# Tuning a minibinder for a bacterial NUDIX hydrolase

The target is a bacterial NUDIX hydrolase: MKDWENSSVHFNFRVAGVAISRGRLLVHRNEKETNWSLPGGRIQPLEFSSDALVREMSEELGAVVTVERTLWVMENLFGYEEGKQVHEICFYYLMKLADDDPLHANDGHFDGDEAGERLIFFWLPLSELATAPFNPDMLKQRLLNIPDGVEVIVANDLK

The starting minibinder is: MEPLIDLDLDPDRATREELVRLVRRVLSVPGNNDSVSFIRREALKEAAAVYGPEAVREAYARV

Predicted structure:
Amino acid sequence: MKDWENSSVHFNFRVAGVAISRGRLLVHRNEKETNWSLPGGRIQPLEFSSDALVREMSEELGAVVTVERTLWVMENLFGYEEGKQVHEICFYYLMKLADDDPLHANDGHFDGDEAGERLIFFWLPLSELATAPFNPDMLKQRLLNIPDGVEVIVANDLK
Amino acid sequence: MEPLIDLDLDPDRATREELVRLVRRVLSVPGNNDSVSFIRREALKEAAAVYGPEAVREAYARV
């Protein structure tokens, strides 16, 4: 891996979660963004990806979730600044809030945990997902038809 | 492991204005897809670890 150390290539290992409640998808963004995305975060060294998701949901929202199963593993190659490239692997999990969690009843936008960034959370109706400002766009159809098994997705956005 | 964005300010001496410029640089990373949005958020977390979460939050609010 010495060539990675001498070039502007980063390896990124992250996790994201899919929670659906009352026909609505849990999404988040920061206040300066325009598009929603799935909540999650970076997997720390020696941390299982499902444990990372549980930790991130506690940190960002103060929520307790259980990880039900893997939905997708996405491998993505992209650039984000001149001369900087990323090789990314993201695990996507189906996750569940406890049935009695008061978050199920939230309407409108709600804030994440004070220890986190200024994150805005929202229960986005699945009926609105196809036209919603949501990233990644390619997952919209998959979110409307949650798979029975695991799908591996590859994307190359380097050009 | 190298940071996603260069964190070149001295954490003991960084001014509020310098932190605002750093945060503005992070938020200026081009792209409107979830991978780039993730890069921006993670770079802010890396900055918060180095410079303090309250200082970075204040800088973010001023951008």

Every structure and binding effect described here is a computed prediction rather than a measurement.

## Trial 1: D34->Q/A61->Q

When D34->Q/A61->Q is introduced into the starting design, predicted binding holds about steady. The substitutions remove a negative charge from the binder's second helix and add a polar side chain to its third. Neither the start nor the variant settles into a reliable position on the target, so there are no contacts to compare. The start remains the running best.

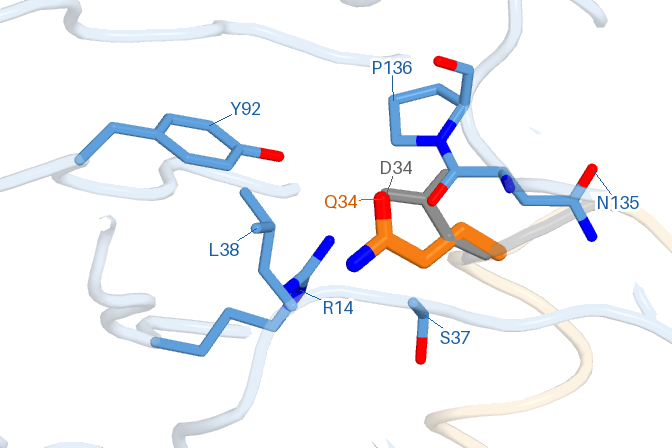
D34->Q near target R14, Y92, N135 and P136, with the old side chain in gray, the new one in orange and target residues in blue. Throughout, dashed lines are the polar contacts of just the one model drawn; the discussion ignores those that don't recur across predictions.

## Trial 2: L44->A/K45->I

The L44->A/K45->I variant is predicted to bind less tightly than the running best. These neighbors on the binder's second helix lose a large hydrophobic side chain and a positive charge, respectively. With the docking still uncertain, contacts cannot explain the decline, and the pair is dropped.

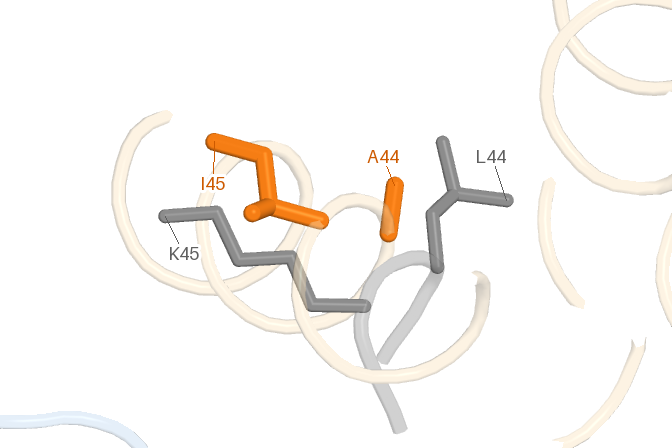
L44->A/K45->I, with the old binder laid onto the new pose and no target residue close enough to draw.

## Trial 3: F38->Q/R41->P

The predicted affinity of the F38->Q/R41->P variant, set against the running best, comes out behind. Both positions lie in the binder's second helix. Proline lacks the backbone NH that a helix needs for hydrogen bonding, which may be the problem, though losing the phenylalanine could also matter. No dependable pose is available to help decide, and neither substitution is kept.

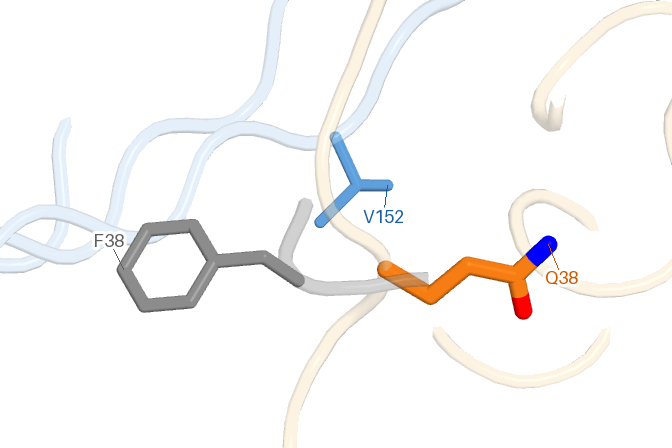
F38->Q near target V152, with the old binder laid onto the new pose.

## Trial 4: I5->L/R41->K

When I5->L/R41->K is introduced, modelled binding stays about level. Both substitutions are conservative: the binder's opening loop keeps a hydrophobic side chain of the same size, and its second helix keeps a positive charge. The binder's placement remains unresolved, and the running best is unchanged.

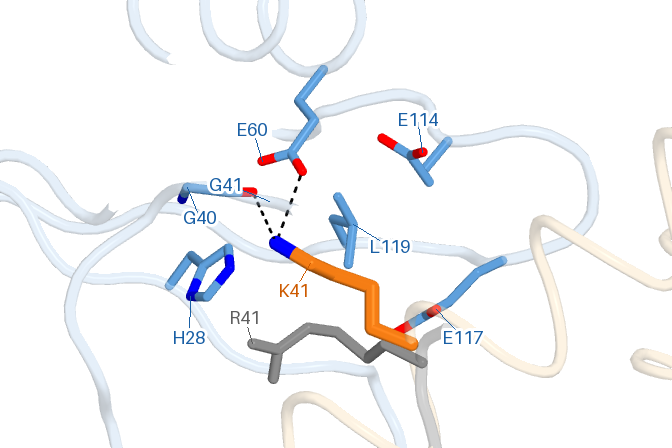
R41->K among target H28, E60, E114 and E117.

## Trial 5: L27->I/E46->M

The complex with the L27->I/E46->M variant is expected to be weaker than that of the running best. Isoleucine brings a branch close to the backbone of the binder's first helix, while methionine replaces an acid in the second. Either might unsettle the fold, but there are no trustworthy contacts to interpret. Both are set aside.

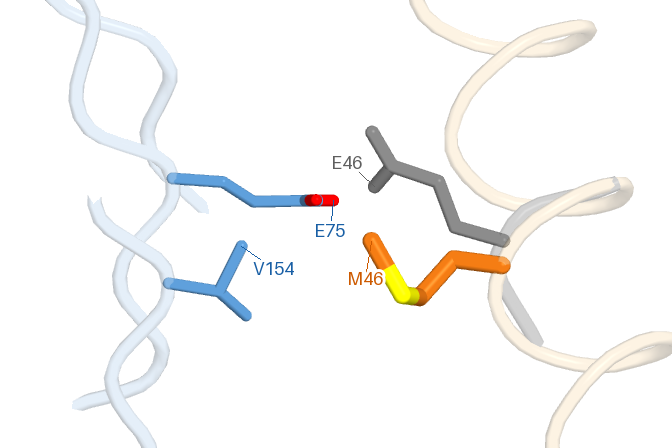
E46->M near target E75 and V154, with the old binder laid onto the new pose.

## Trial 6: F38->L

The computed affinity of the F38->L variant comes out roughly even with the running best. This time the binder does take up a defined position, with L38 on its second helix resting against target R14 and G41. Glycine leaves the target's backbone exposed, a plausible resting place for a nonpolar side chain. The clearer pose brings no clear predicted gain, however, so the start stays in place.

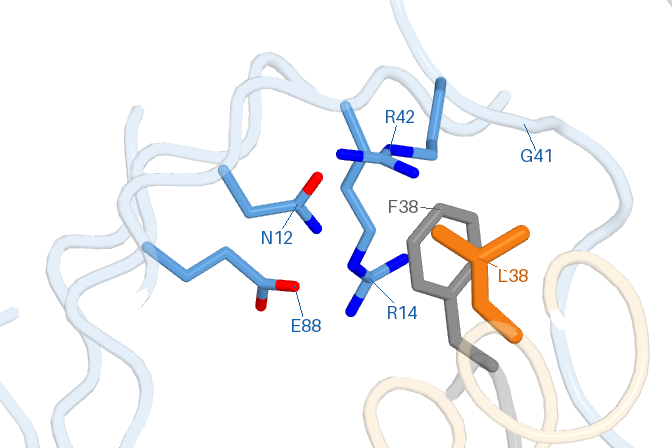
F38->L beside target N12, R14, G41, R42 and E88.

## Trial 7: I39->V/Y60->A

When I39->V/Y60->A is introduced, predicted binding declines. Both substitutions shrink a binder side chain, trimming a methyl group from the second helix and an entire aromatic ring from the third. Lost packing is a reasonable guess, but neither design docks convincingly enough to show it. The pair is discarded.

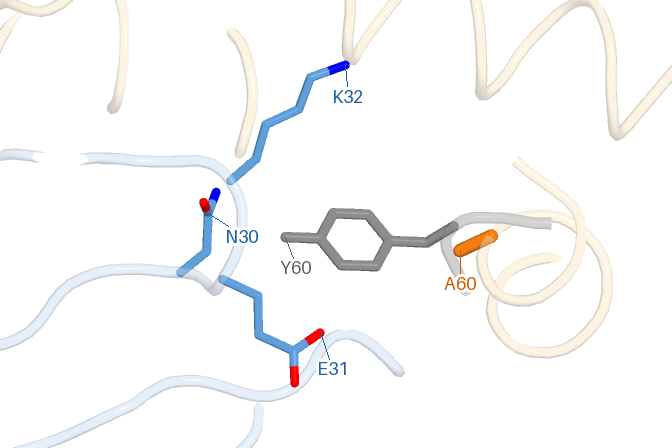
Y60->A near target N30, E31 and K32.

## Trial 8: L4->F/V29->M

The L4->F/V29->M variant is predicted to bind more tightly than the running best. Where the start had no settled pose, two binder loops now make definite contacts. F4 packs against target H10, N12, R42 and Y80, and forms a backbone hydrogen bond with Y80. M29 lies against target Y80 and E81.

A phenyl ring offers a broad face to aromatic and arginine side chains, and methionine reaches farther than valine. Together they appear to anchor the binder around target Y80. This variant becomes the running best.

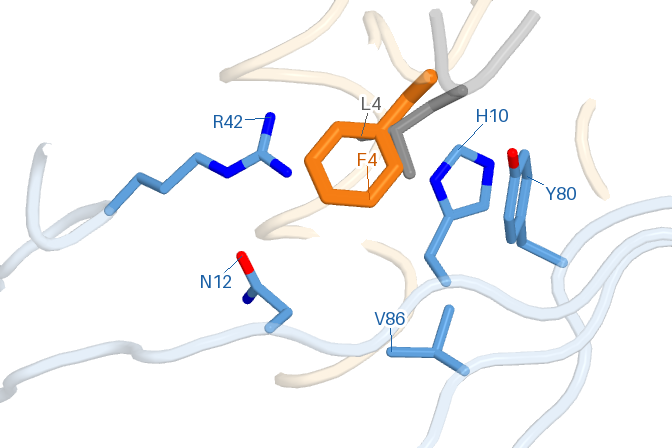
L4->F among target H10, N12, R42, Y80 and V86.

## Trial 9: R25->W/L44->Y

The predicted affinity of the R25->W/L44->Y variant falls far behind the running best. Beforehand, R25 on the binder's first helix forms a salt bridge with target E81, and binder L44 packs against target E117. Afterward, the pose is no longer reliable. Tryptophan cannot replace the charge pairing, and tyrosine adds bulk and a hydroxyl that may be hard to accommodate. Either could be responsible, and neither is kept.

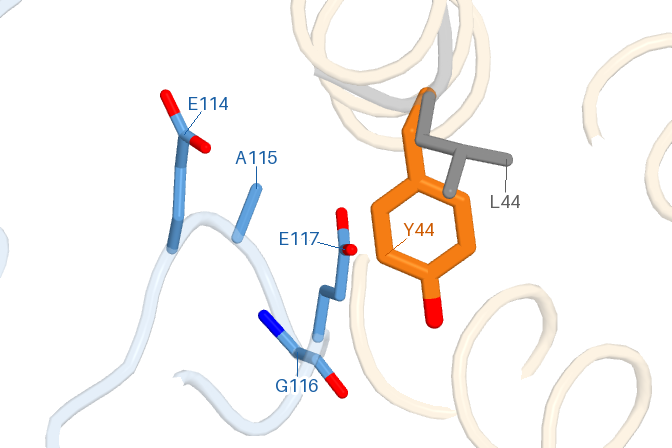
L44->Y beside the target loop of E114, A115, G116 and E117.

## Trial 10: D34->P/F38->H

When D34->P/F38->H is introduced, computed binding barely changes. Binder D34 had a salt bridge with target R14 and packed on N135 and P136, whereas proline keeps only the N135 contact. Binder F38 had packed on target N12, R14, G41 and R42, whereas histidine touches and hydrogen bonds to R14 and E88.

Elsewhere, binder R41 and K45 gain salt bridges with target E33 and E114, while binder N32 and S37 lose hydrogen bonds. The gains and losses seem to cancel, and the running best stands.

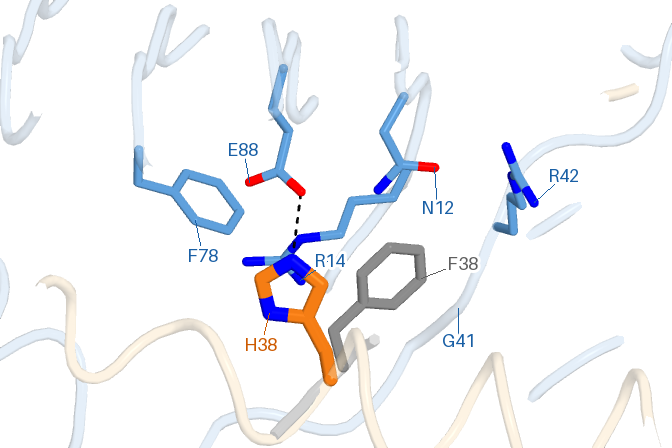
F38->H among target N12, R14, G41, R42, F78 and E88.

## Trial 11: D6->R

The complex with the D6->R variant is modelled as weaker than that of the running best. D6, in the binder's opening loop, only grazes target K84, yet with arginine there the binder loses its defined pose. Putting a positive charge near that lysine may cause repulsion close to the binder's F4 anchor. The aspartate stays.

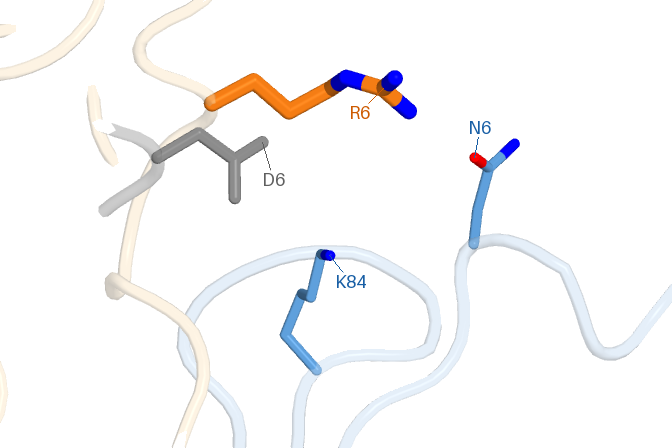
D6->R near target N6 and K84.

## Trial 12: M29->V

The expected affinity of the M29->V variant comes out behind the running best. This substitution undoes half of trial 8. Valine still touches target Y80 but no longer reaches E81. Binder Y60 also loses its hydrogen bond to target N30, although binder K45 gains a salt bridge with target E114.

The pose survives with F4 as the only change from the start, which suggests that F4 is enough to place the binder and that methionine's reach adds to the fit. M29 is retained.

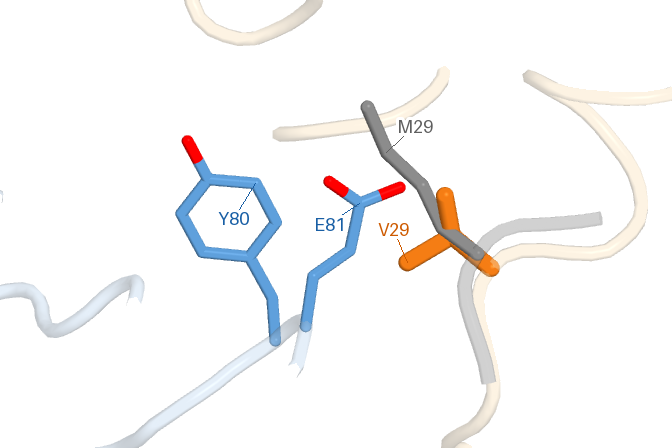
M29->V beside target Y80 and E81.

## Trial 13: L44->F/A61->D

When L44->F/A61->D is introduced, predicted binding improves greatly. Binder F44 packs on target E117 as leucine did, but with a wider, flatter surface. On the binder's third helix, A61 had no lasting contact, and D61 now forms a salt bridge with target R118.

The substitutions thus engage neighboring residues of one target loop, which seems to outweigh the lost contacts of binder S37 with target E33 and binder Y60 with target E31. Their separate contributions are unknown, and both enter the running best.

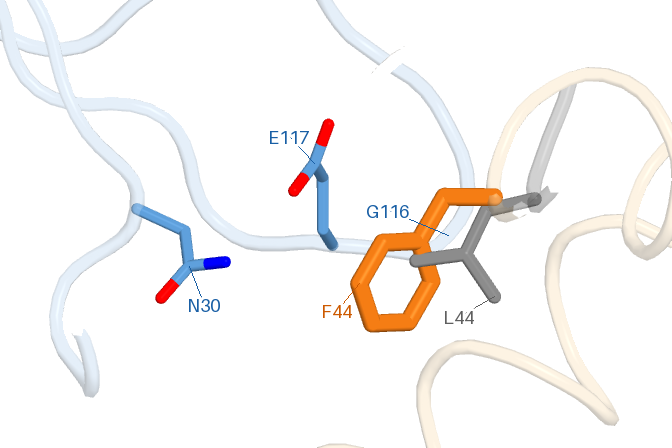
L44->F near target N30, G116 and E117.

## Trial 14: S35->G/F38->M

The S35->G/F38->M variant is predicted to bind more tightly than the running best. Binder S35 had hydrogen bonded to target R14, N76 and E88 and packed on F78, while glycine only brushes R14, F78 and E88. Binder M38 keeps the phenylalanine's contacts with target R14 and G41 but, in this model, gives up N12 and R42.

The new contacts appear nearby. Binder G31 makes backbone hydrogen bonds to target N35 and N135, the latter replacing one from binder N32, and binder N33 packs on target F78. A smaller residue and a more flexible one may let this stretch settle better. Both substitutions are carried forward.

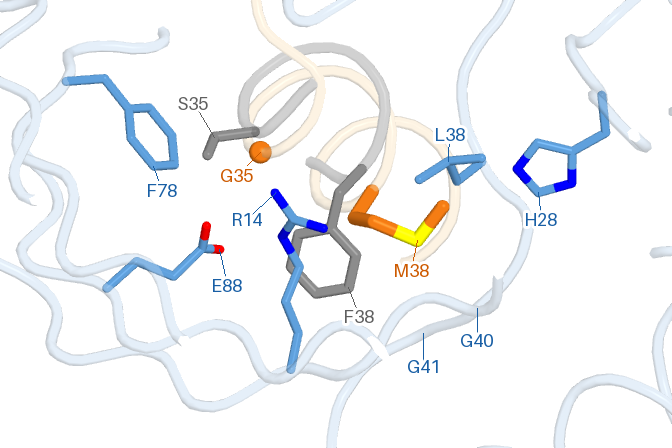
S35->G/F38->M among target R14, H28, G41, F78 and E88.

## Trial 15: R16->L

The computed affinity of the R16->L variant comes out ahead of the running best. Neither side chain makes steady contact with the target from this spot on the binder's first helix, so direct contacts do not explain the gain.

Farther away, binder S37 regains its hydrogen bond to target E33, and binder R41 trades packing on target E117 for a salt bridge with E60. The links from binder D6 to target K84 and from binder G31 to target N35 disappear. Leucine may subtly alter how the helices sit together, and it joins the running best.

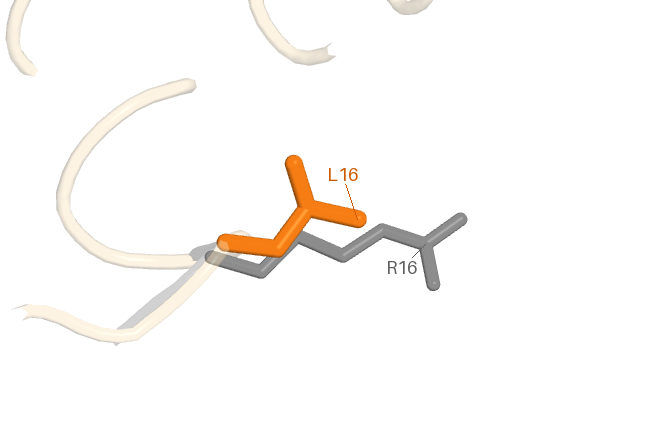
R16->L, with no target residue close enough to draw.

## Trial 16: M1->R/F44->A

When M1->R/F44->A is introduced, predicted binding drops sharply. Binder M1 had packed on target R42 and P45, and binder F44 on target G116 and E117, but the variant has no dependable pose. Arginine brings a like charge toward target R42, while alanine is probably too small to cover the loop. The two effects cannot be separated, and both substitutions are rejected.

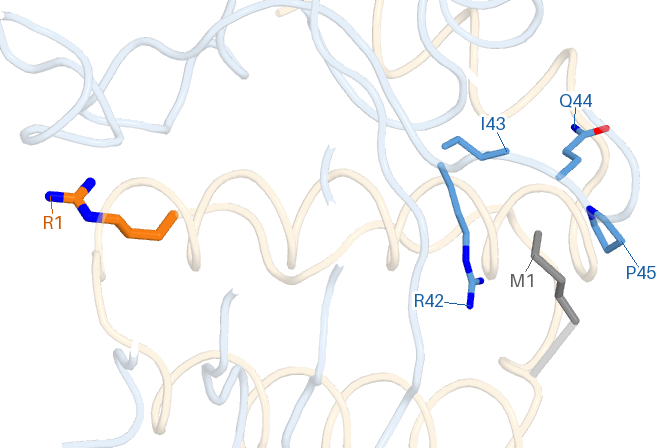
M1->R near target R42, I43, Q44 and P45, with the variant laid onto the earlier design's pose.

## The final design

The best design overall comes from trial 15: MEPFIDLDLDPDRATLEELVRLVRRVLSMPGNNDGVSMIRREAFKEAAAVYGPEAVREAYDRV

It carries L4->F/R16->L/V29->M/S35->G/F38->M/L44->F/A61->D. It is predicted to bind far better than the start, with a well-defined modelled interface.

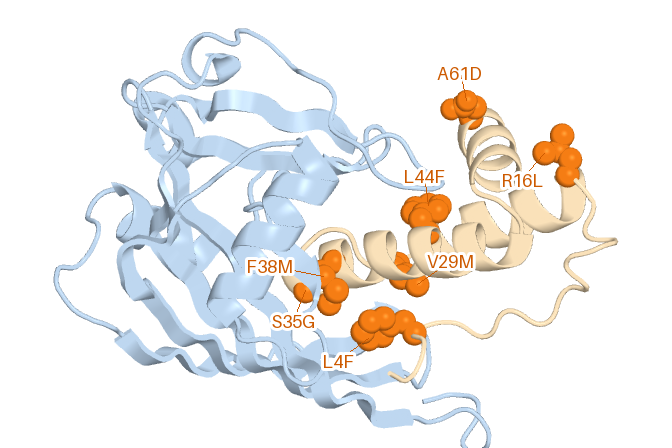
The final complex, with the target in pale blue, the binder in pale orange and side chains that differ from the start as orange spheres.

## What this target wants from a binder

The predictions favor generous nonpolar packing around target Y80. The best-supported choices are phenylalanine at binder position 4 and the long methionine at 29, with binder P30, V36 and I39 also touching that tyrosine. Binder R25 pairs with the adjacent target E81.

The target loop from E114 to R118 provides another anchor. Here the favored combination is phenylalanine at binder position 44 and aspartate at 61, backed by binder K45 pairing with target E114 and by binder R57 and Y60 packing on E117 and R118.

Around target R14 and G41, the predictions allow more variety. Binder D34 forms a salt bridge with R14 but appears replaceable, and position 38 tolerates leucine, or histidine alongside P34. The best pairing tried there is glycine at 35 with methionine at 38. Binder R40 and R41 supply positive charges for target E33 and E60, and leucine is preferred over arginine at position 16, away from the interface.

The clearest things to avoid are arginine at binder position 6 and shortening M29 to valine. Alanine at 44 or 60, tyrosine at 44, tryptophan at 25, proline at 41 and arginine at 1 also deserve caution, though each appears only as half of a pair predicted to weaken binding.